The target is an archaeal dITP/XTP pyrophosphatase.

Target sequence: MSHANYGKSLIFVTGNPGKAWEVALLLRPFGIGIIPKKLDLIEIQSDNLEEIVRHKAQQAAKILKQPLVVEDSGLFIRALKGFPGPFSSYVLRTIGCSGILKLMEGVHDRAAEFRAVVAFIDPQLHDPVLFHGCVSGQIALQEGARIAGFGFDPIFIPEGFTKPFSEMSTEEKNRVSHRARAFTAFAQWFLQRRTT

Starting nanobody, numbered sequentially along the chain: QVQLVESGGGLAKPGGSLRLSCVATGTDFDIFNMGWYRQAPGKDRELVAEIEDQDDTDYADSVKGRFTISRDDAKNAVYLQMSDLKSEDTAVYYCNIWAVITTSGGDDLGKYWGQGTRVTVSS

Structure prediction before any mutation:
């Protein structure tokens, strides 16, 4: 009765199984199931995650005509003036973790952060609603073991830890990650609206 | 329910080849992603390879250039072609899928494992 028009499940438009699983585990205690959908979307080129995620949300909503979320994220390295940033997927596919580590050889300032932006869109709403999250950390000296995680997780050691994200369980990563913080803000916002 | 059936493990010599197969069966599921993990004695389970679609694969550095993952969506199957096998490839290999399951409580993403198939590389 306190739940609104939205069902127990939420469409998450993503082709990334790591993101889908992290979000599924994160949102389950909120009573939100995750249905990942892969769509062939045009991805705009921008140095602004908010602009990218808004465009992605609007495009997906035109196709699916149902409430949905999308997410865009990136690794921002201070010594590289924010590179790879919003282009993290492209850089991962081309030069990978080993390429980033080569760029960071002999670099003393290893500060970095992961940033995420989540957009919720209901086709009956005019504009998407955005939620942000970030986590500070450092670029490792070498790749960590790939026990879990994905992408640049083997080279990112979050602040307060001595191991990279890739050596954490999904539950451990979800306690501190940029994605978990953004989606937690979304979930808290979403559930309040379902009760009104 | 989703059930995974693995095959293709066994004994190989260094430099040899094996092909692992895994078929997902059941009702009311849609596969999102498929992969292979391995666990050597006394070690944690680690990712070997995963595949989102035919052009979107990822490999552990230790197997790049030697192993190839592929999938056959008509059969709900995933394969791992292992070439140039080394003694450090000795492990139990596990098939893994992510699939959306429809239940009375709604749809949600689940993660499913096979029982494992042993690969032993020795001279």

All structures and effects here are computed rather than measured, with each outcome drawn from a comparison of predicted interfaces.

## Tyrosine at 110

What does G110->Y do in the binder's CDR3? Predicted binding is far weaker, and the starting design remains the parent. The glycine only grazes target W21, while the tyrosine design has no reliably predicted placement on the target. So faint a contact does not explain the loss.

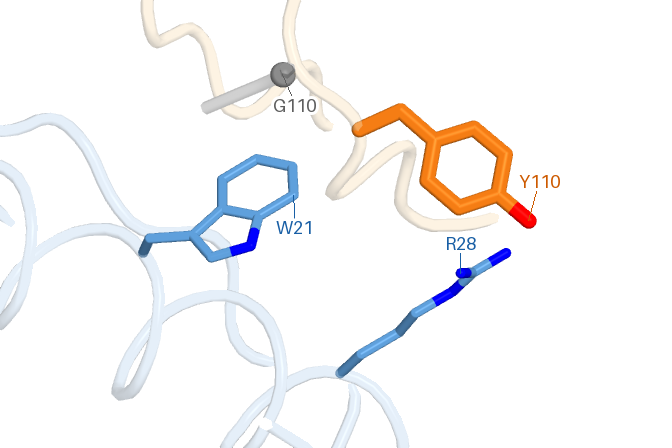
G110->Y near target W21 and R28, with the old side chain gray, the new one orange and target residues blue. These views use one predicted model apiece and draw its polar contacts as dashes; some don't hold up in repeat predictions, and the text doesn't count them.

## Two amides in CDR3

How do D107->N and D108->N fare together? The calculation strongly disfavors them, and the parent stays. Binder D107 hydrogen-bonds through its backbone to target S9 and rests on I35. Binder D108 forms a salt bridge with target R28, touches G33 and hydrogen-bonds to the I34 backbone. With both charges gone, the binding mode becomes uncertain. The salt bridge is a plausible casualty, though neither replacement is isolated.

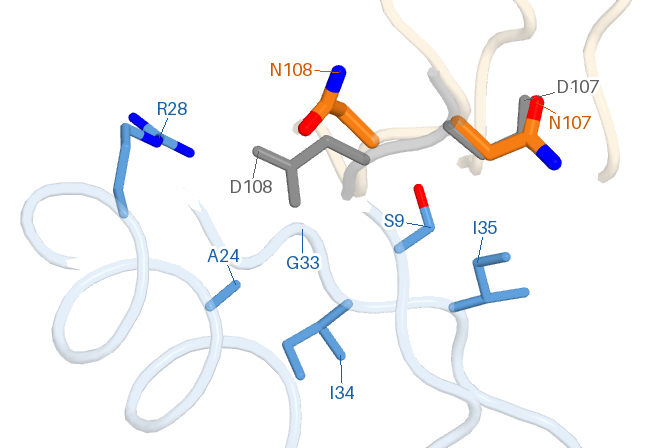
D107->N and D108->N with target S9, R28, G33, I34 and I35.

## Phenylalanine at 53

What follows from D53->F in CDR2? It is predicted to diminish binding sharply and is dropped. The aspartate has no steady target contact in this parent, yet the phenylalanine design finds no convincing pose. The contacts leave this unexplained.

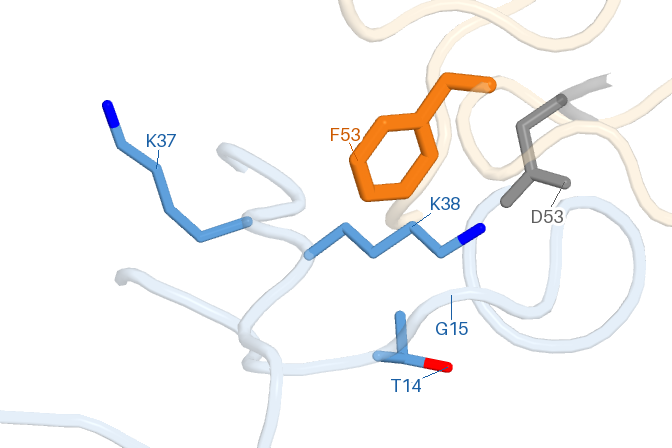
D53->F, laid onto the parent's pose, near target T14, G15, K37 and K38.

## Positions 50 and 53

Do E50->W and D53->N in CDR2 make a difference? Predicted binding is about the same, so the parent is retained. Binder E50 just brushes target P17, and neither new side chain holds a steady contact. Binder F32 also loses touch with target G15. A large ring seems to add little without a surface to lie against.

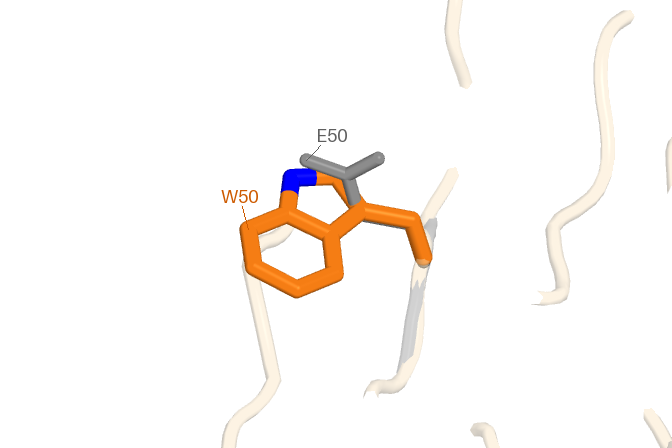
E50->W, with the old binder laid onto the new pose and no target residue close enough to draw.

## Proline at 98

What is the effect of W98->P in CDR3? It is expected to hurt badly, and the parent stands. Binder W98 lies against W21 on a target helix, whereas the proline design cannot be placed with confidence. Proline removes a broad aromatic face and restricts the backbone, and either could be responsible.

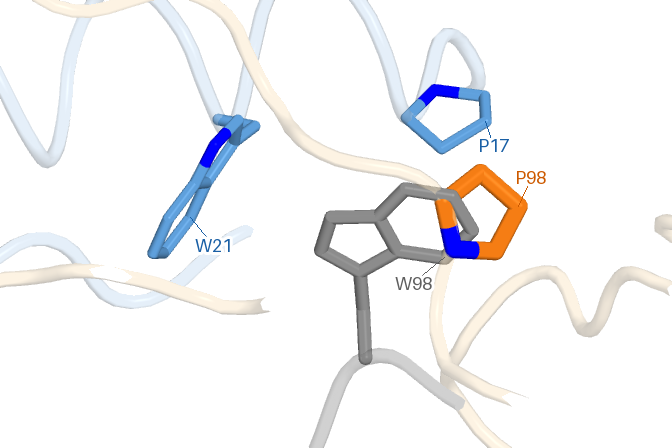
W98->P, laid onto the parent's pose, with target P17 and W21.

## Tyrosine at 33

How does the design respond to N33->Y in CDR1? Predicted binding is stronger, and this design becomes the parent. Both residues pack against target P17, but an aromatic face probably suits the nonpolar proline ring better than a small amide does. The gain comes even though binder F32 loses its contact with target G15.

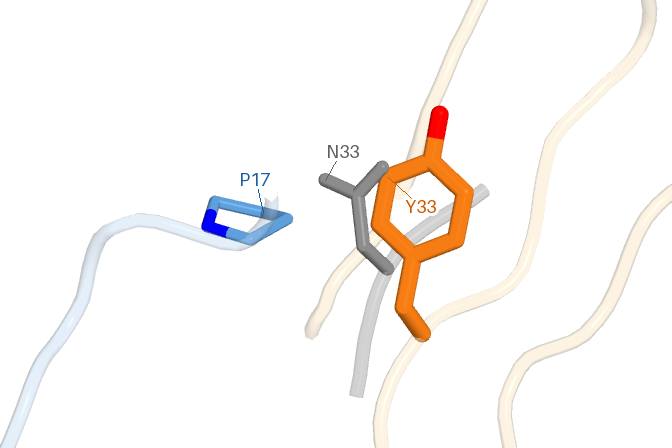
N33->Y beside target P17.

## Methionine at 100

What happens with V100->M in CDR3? The calculation disfavors it heavily, so valine stays. Binder V100 sits against I35 and P36 on a target strand, and with methionine no dependable pose emerges. Both side chains are nonpolar, which suggests that shape matters: a short, branched one may fit where a long, flexible one does not.

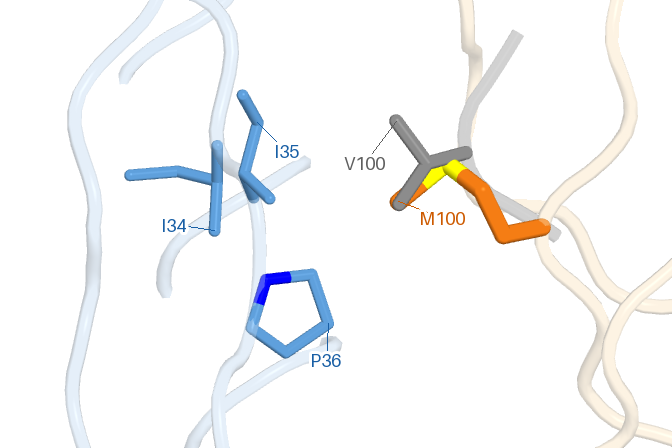
V100->M with target I34, I35 and P36.

## Glycine at 56

Does D56->G in CDR2 matter? Predicted binding hardly moves, and the parent is kept. In this parent, binder D56 forms a salt bridge with K38 on a target loop, while glycine makes no lasting contact. The pairing appears dispensable, perhaps because water competes well for a flexible lysine.

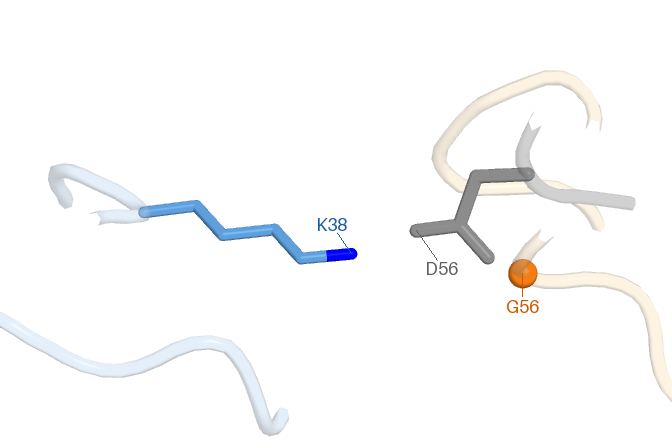
D56->G near target K38.

## Alanine at 107

What about D107->A in CDR3? The calculation is essentially indifferent, and the replacement is not adopted. Alanine preserves both the backbone hydrogen bond to target S9 and the packing on I35, so neither needs the carboxylate. This points toward binder D108 as the likelier source of the earlier loss with two asparagines, without proving it.

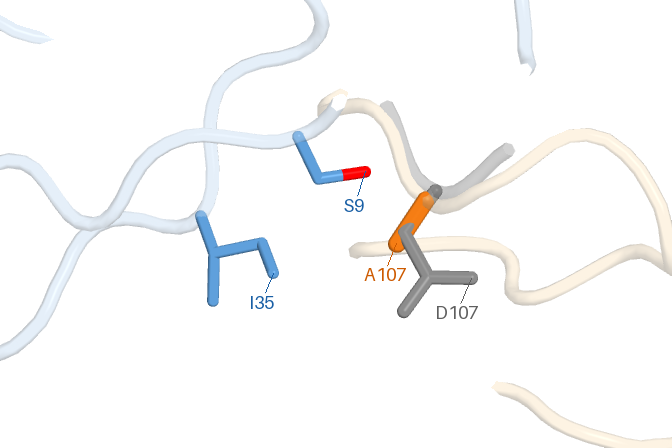
D107->A with target S9 and I35.

## Position 110 again

How does G110->Y fare in a parent that carries Y33? It is predicted to boost binding, giving a new parent. Where glycine skims target W21, tyrosine now packs against R28, and an aromatic ring is a good partner for arginine's long chain and flat charged tip.

The same replacement was strongly disfavored in the starting design, and N33->Y is the only difference. Perhaps Y33 steadies the pose enough for the second ring to settle, though the contacts do not show how. An outcome on one parent need not hold on another.

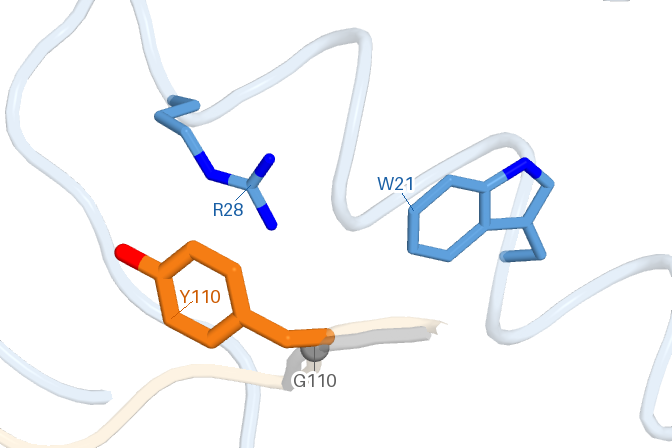
G110->Y with target W21 and R28.

## Positions 104 and 109

What do S104->A and L109->G do to CDR3? Predicted binding is much weaker, and both are discarded. Binder S104 hardly reaches target K8. Binder L109, however, packs against target A20, W21, A24 and P36, while its backbone hydrogen-bonds to R28 and the I34 backbone. The new design has no well-defined pose. Removing leucine from this nonpolar patch between helix and strand is the likelier cause, though the two effects are not separated.

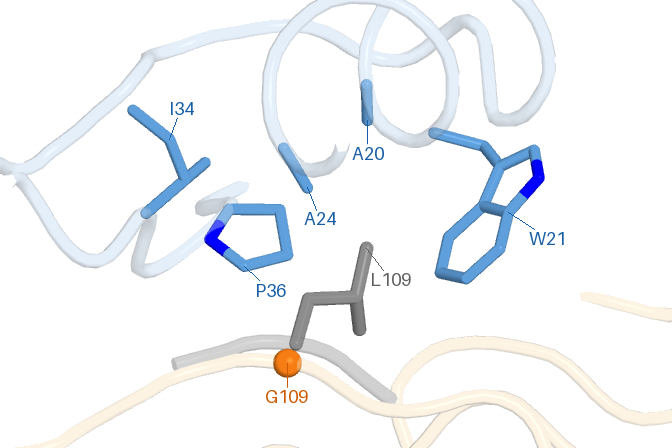
L109->G with target A20, W21, A24, I34 and P36.

## Positions 32 and 52

What comes of pairing F32->W in CDR1 with E52->I in CDR2? The pair is favored by the calculation, and both pass into the next parent. Tryptophan covers the same target residues as phenylalanine, P17, A20 and P36, with a larger ring. Isoleucine gives up the glutamate's salt bridge to target K38 and packs on G15, P17 and K38 instead.

Nearby, binder D53 gains a salt bridge to that lysine and binder D56 packs against it, while binder L109 loses contact with target W21. Fuller nonpolar coverage around target P17 may explain the gain, but neither replacement can be credited alone.

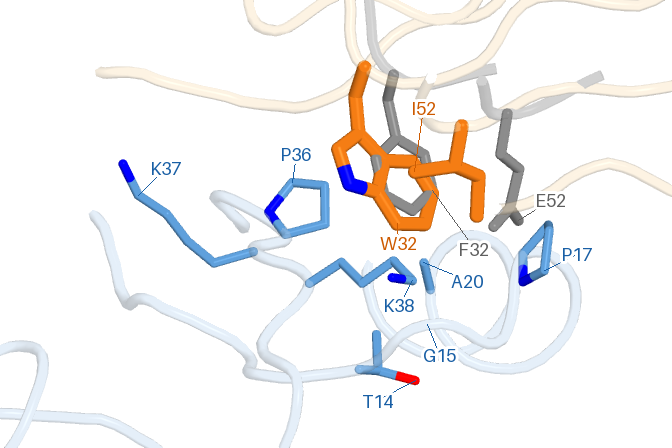
F32->W and E52->I with target G15, P17, A20, P36 and K38.

## Positions 106 and 108

Where do G106->Q and D108->G in CDR3 lead? They are expected to hurt, so the parent holds. Binder G106 grazes target S9, and glutamine finds no steady partner. Glycine at 108 only skims target G33 and I34, losing the R28 salt bridge and the hydrogen bond to I34.

Binder V100 gains contact with target P36, but binder D107 loses its bond to target S9, and binder I52 and D56 leave target K38. The aspartate at 108 may help hold the wider interface in place, although the glutamine could share the blame.

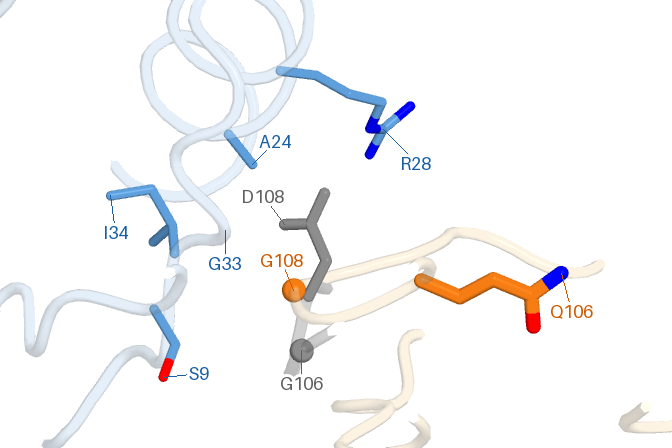
D108->G and G106->Q with target S9, R28, G33 and I34.

## Positions 53 and 109

How is D53->G in CDR2 received alongside L109->W in CDR3? Predicted binding falls steeply, and neither is kept. In the parent, binder D53 pairs with target K38, and binder L109 nestles against target A20, A24 and P36. The new design's position on the target is unresolved. Tryptophan may be too bulky for the leucine's site, but the change at 53 clouds that reading.

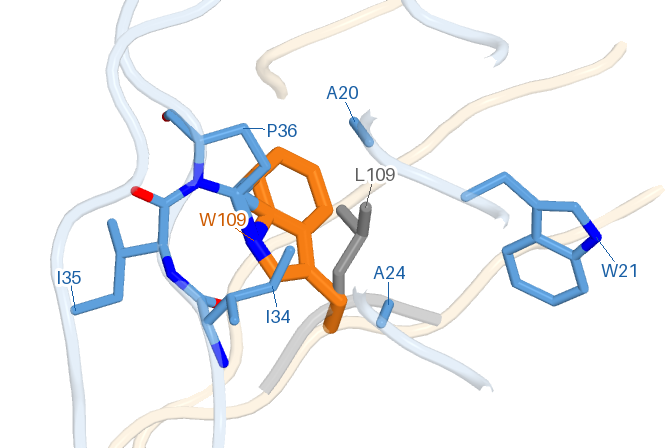
L109->W with target A20, W21, A24, I34, I35 and P36.

## Positions 56 and 109

And D56->T in CDR2 with L109->Y in CDR3? This design is strongly disfavored, leaving the parent in place. No trustworthy pose remains to compare with binder D56 resting on target K38 or binder L109 on its nonpolar patch. Since position 56 tolerated glycine in an earlier parent, suspicion falls on the tyrosine, whose long, rigid ring may crowd the site.

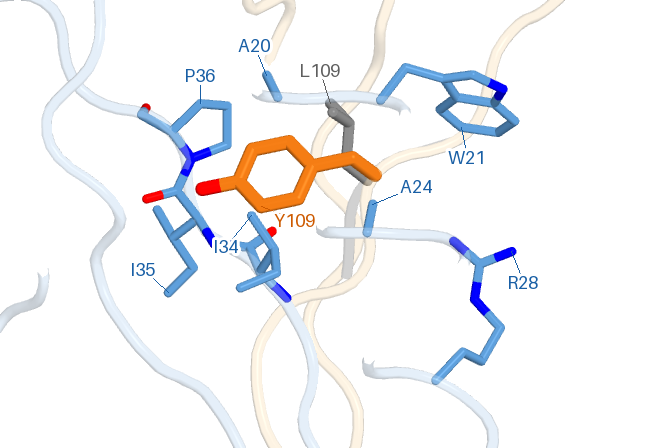
L109->Y, laid onto the parent's pose, with target A20, W21, A24, R28, I34 and P36.

## Threonine at 109

What does L109->T do by itself? It is predicted to diminish binding, and leucine remains. Threonine keeps the backbone hydrogen bonds to target R28 and I34 and adds another bond to the I34 backbone, but loses the packing on A20, A24 and P36. With only this position changed, the inference is cleaner: an extra polar bond does not repay the lost nonpolar contact.

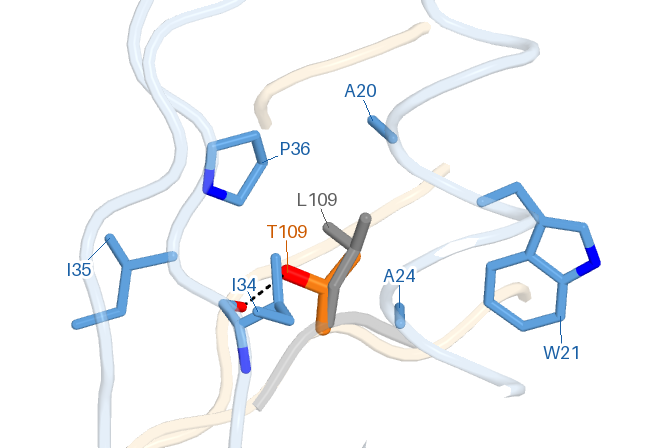
L109->T with target A20, W21, A24, I34 and P36.

## Positions 107 and 111

What is the result of D107->K with K111->L in CDR3? The pair is expected to hurt greatly and is set aside. Binder D107 meets target S9 and I35, and binder K111 lies against target W21, but the new design has no credible pose. A positive charge at 107 may be unwelcome near target K8, or leucine may be a poor substitute for lysine against the aromatic ring. This design cannot distinguish the two.

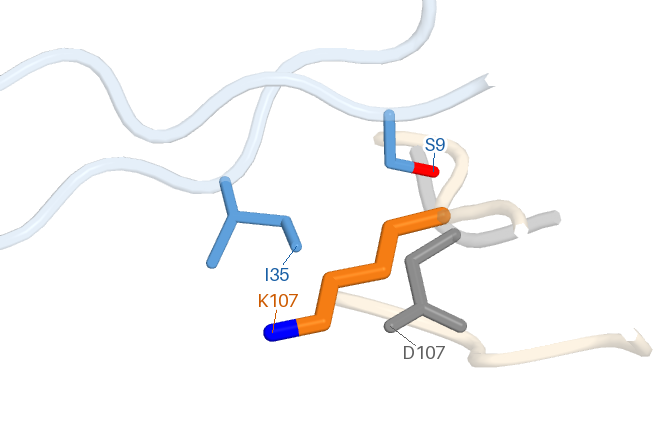
D107->K, laid onto the parent's pose, with target S9 and I35.

## Valine at 53

What does D53->V change in CDR2? Predicted binding stays about level, so the parent keeps its aspartate. The salt bridge to target K38 gives way to valine packing against the same lysine. Lysine offers both a charged tip and a hydrocarbon stem, and here either seems to serve.

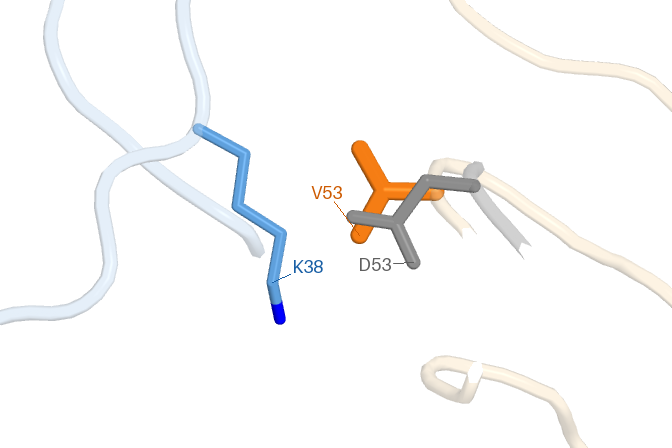
D53->V beside target K38.

## What the target wants

The best design carries F32->W, N33->Y, E52->I and G110->Y. Its interface is modelled with confidence, and its predicted binding is far stronger than that of the start.

Final sequence: QVQLVESGGGLAKPGGSLRLSCVATGTDFDIWYMGWYRQAPGKDRELVAEIIDQDDTDYADSVKGRFTISRDDAKNAVYLQMSDLKSEDTAVYYCNIWAVITTSGGDDLYKYWGQGTRVTVSS

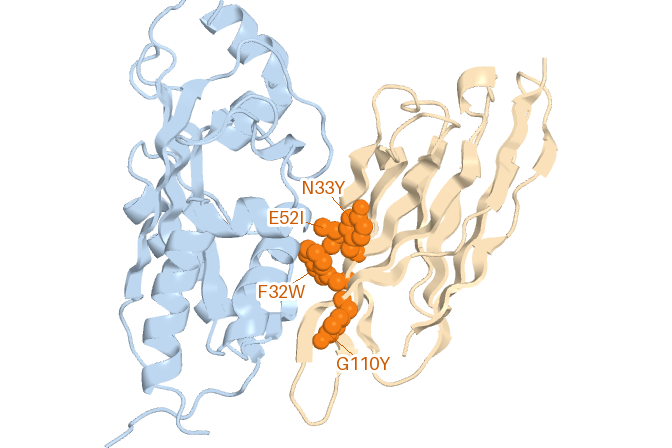
The whole final complex, with the target pale blue, the binder pale orange and side chains that differ from the start as orange spheres.

The predictions favor aromatic and nonpolar cover around target P17. Binder Y33 helps in its own right, W32 and I52 help as a pair, and W98 spans target P17 and W21. Binder K111 also lies on target W21, though its role is never isolated.

In CDR3, they favor a close fit. Leucine at binder 109 suits target A20, A24 and P36, and its backbone bonds to R28 and I34. Compact valine at binder 100 suits target I35. Target R28 is best served by an aspartate at binder 108, as far as paired replacements can show, and by tyrosine at 110 once Y33 is present.

The calculation is less particular about charge at target K38, where binder 53 accepts valine and 56 accepts glycine, and binder 107 accepts alanine too. It disfavors proline at binder 98, methionine at 100, phenylalanine at 53 in the starting design, the pairing of K107 with L111, and every design tried that gives up D108 or L109.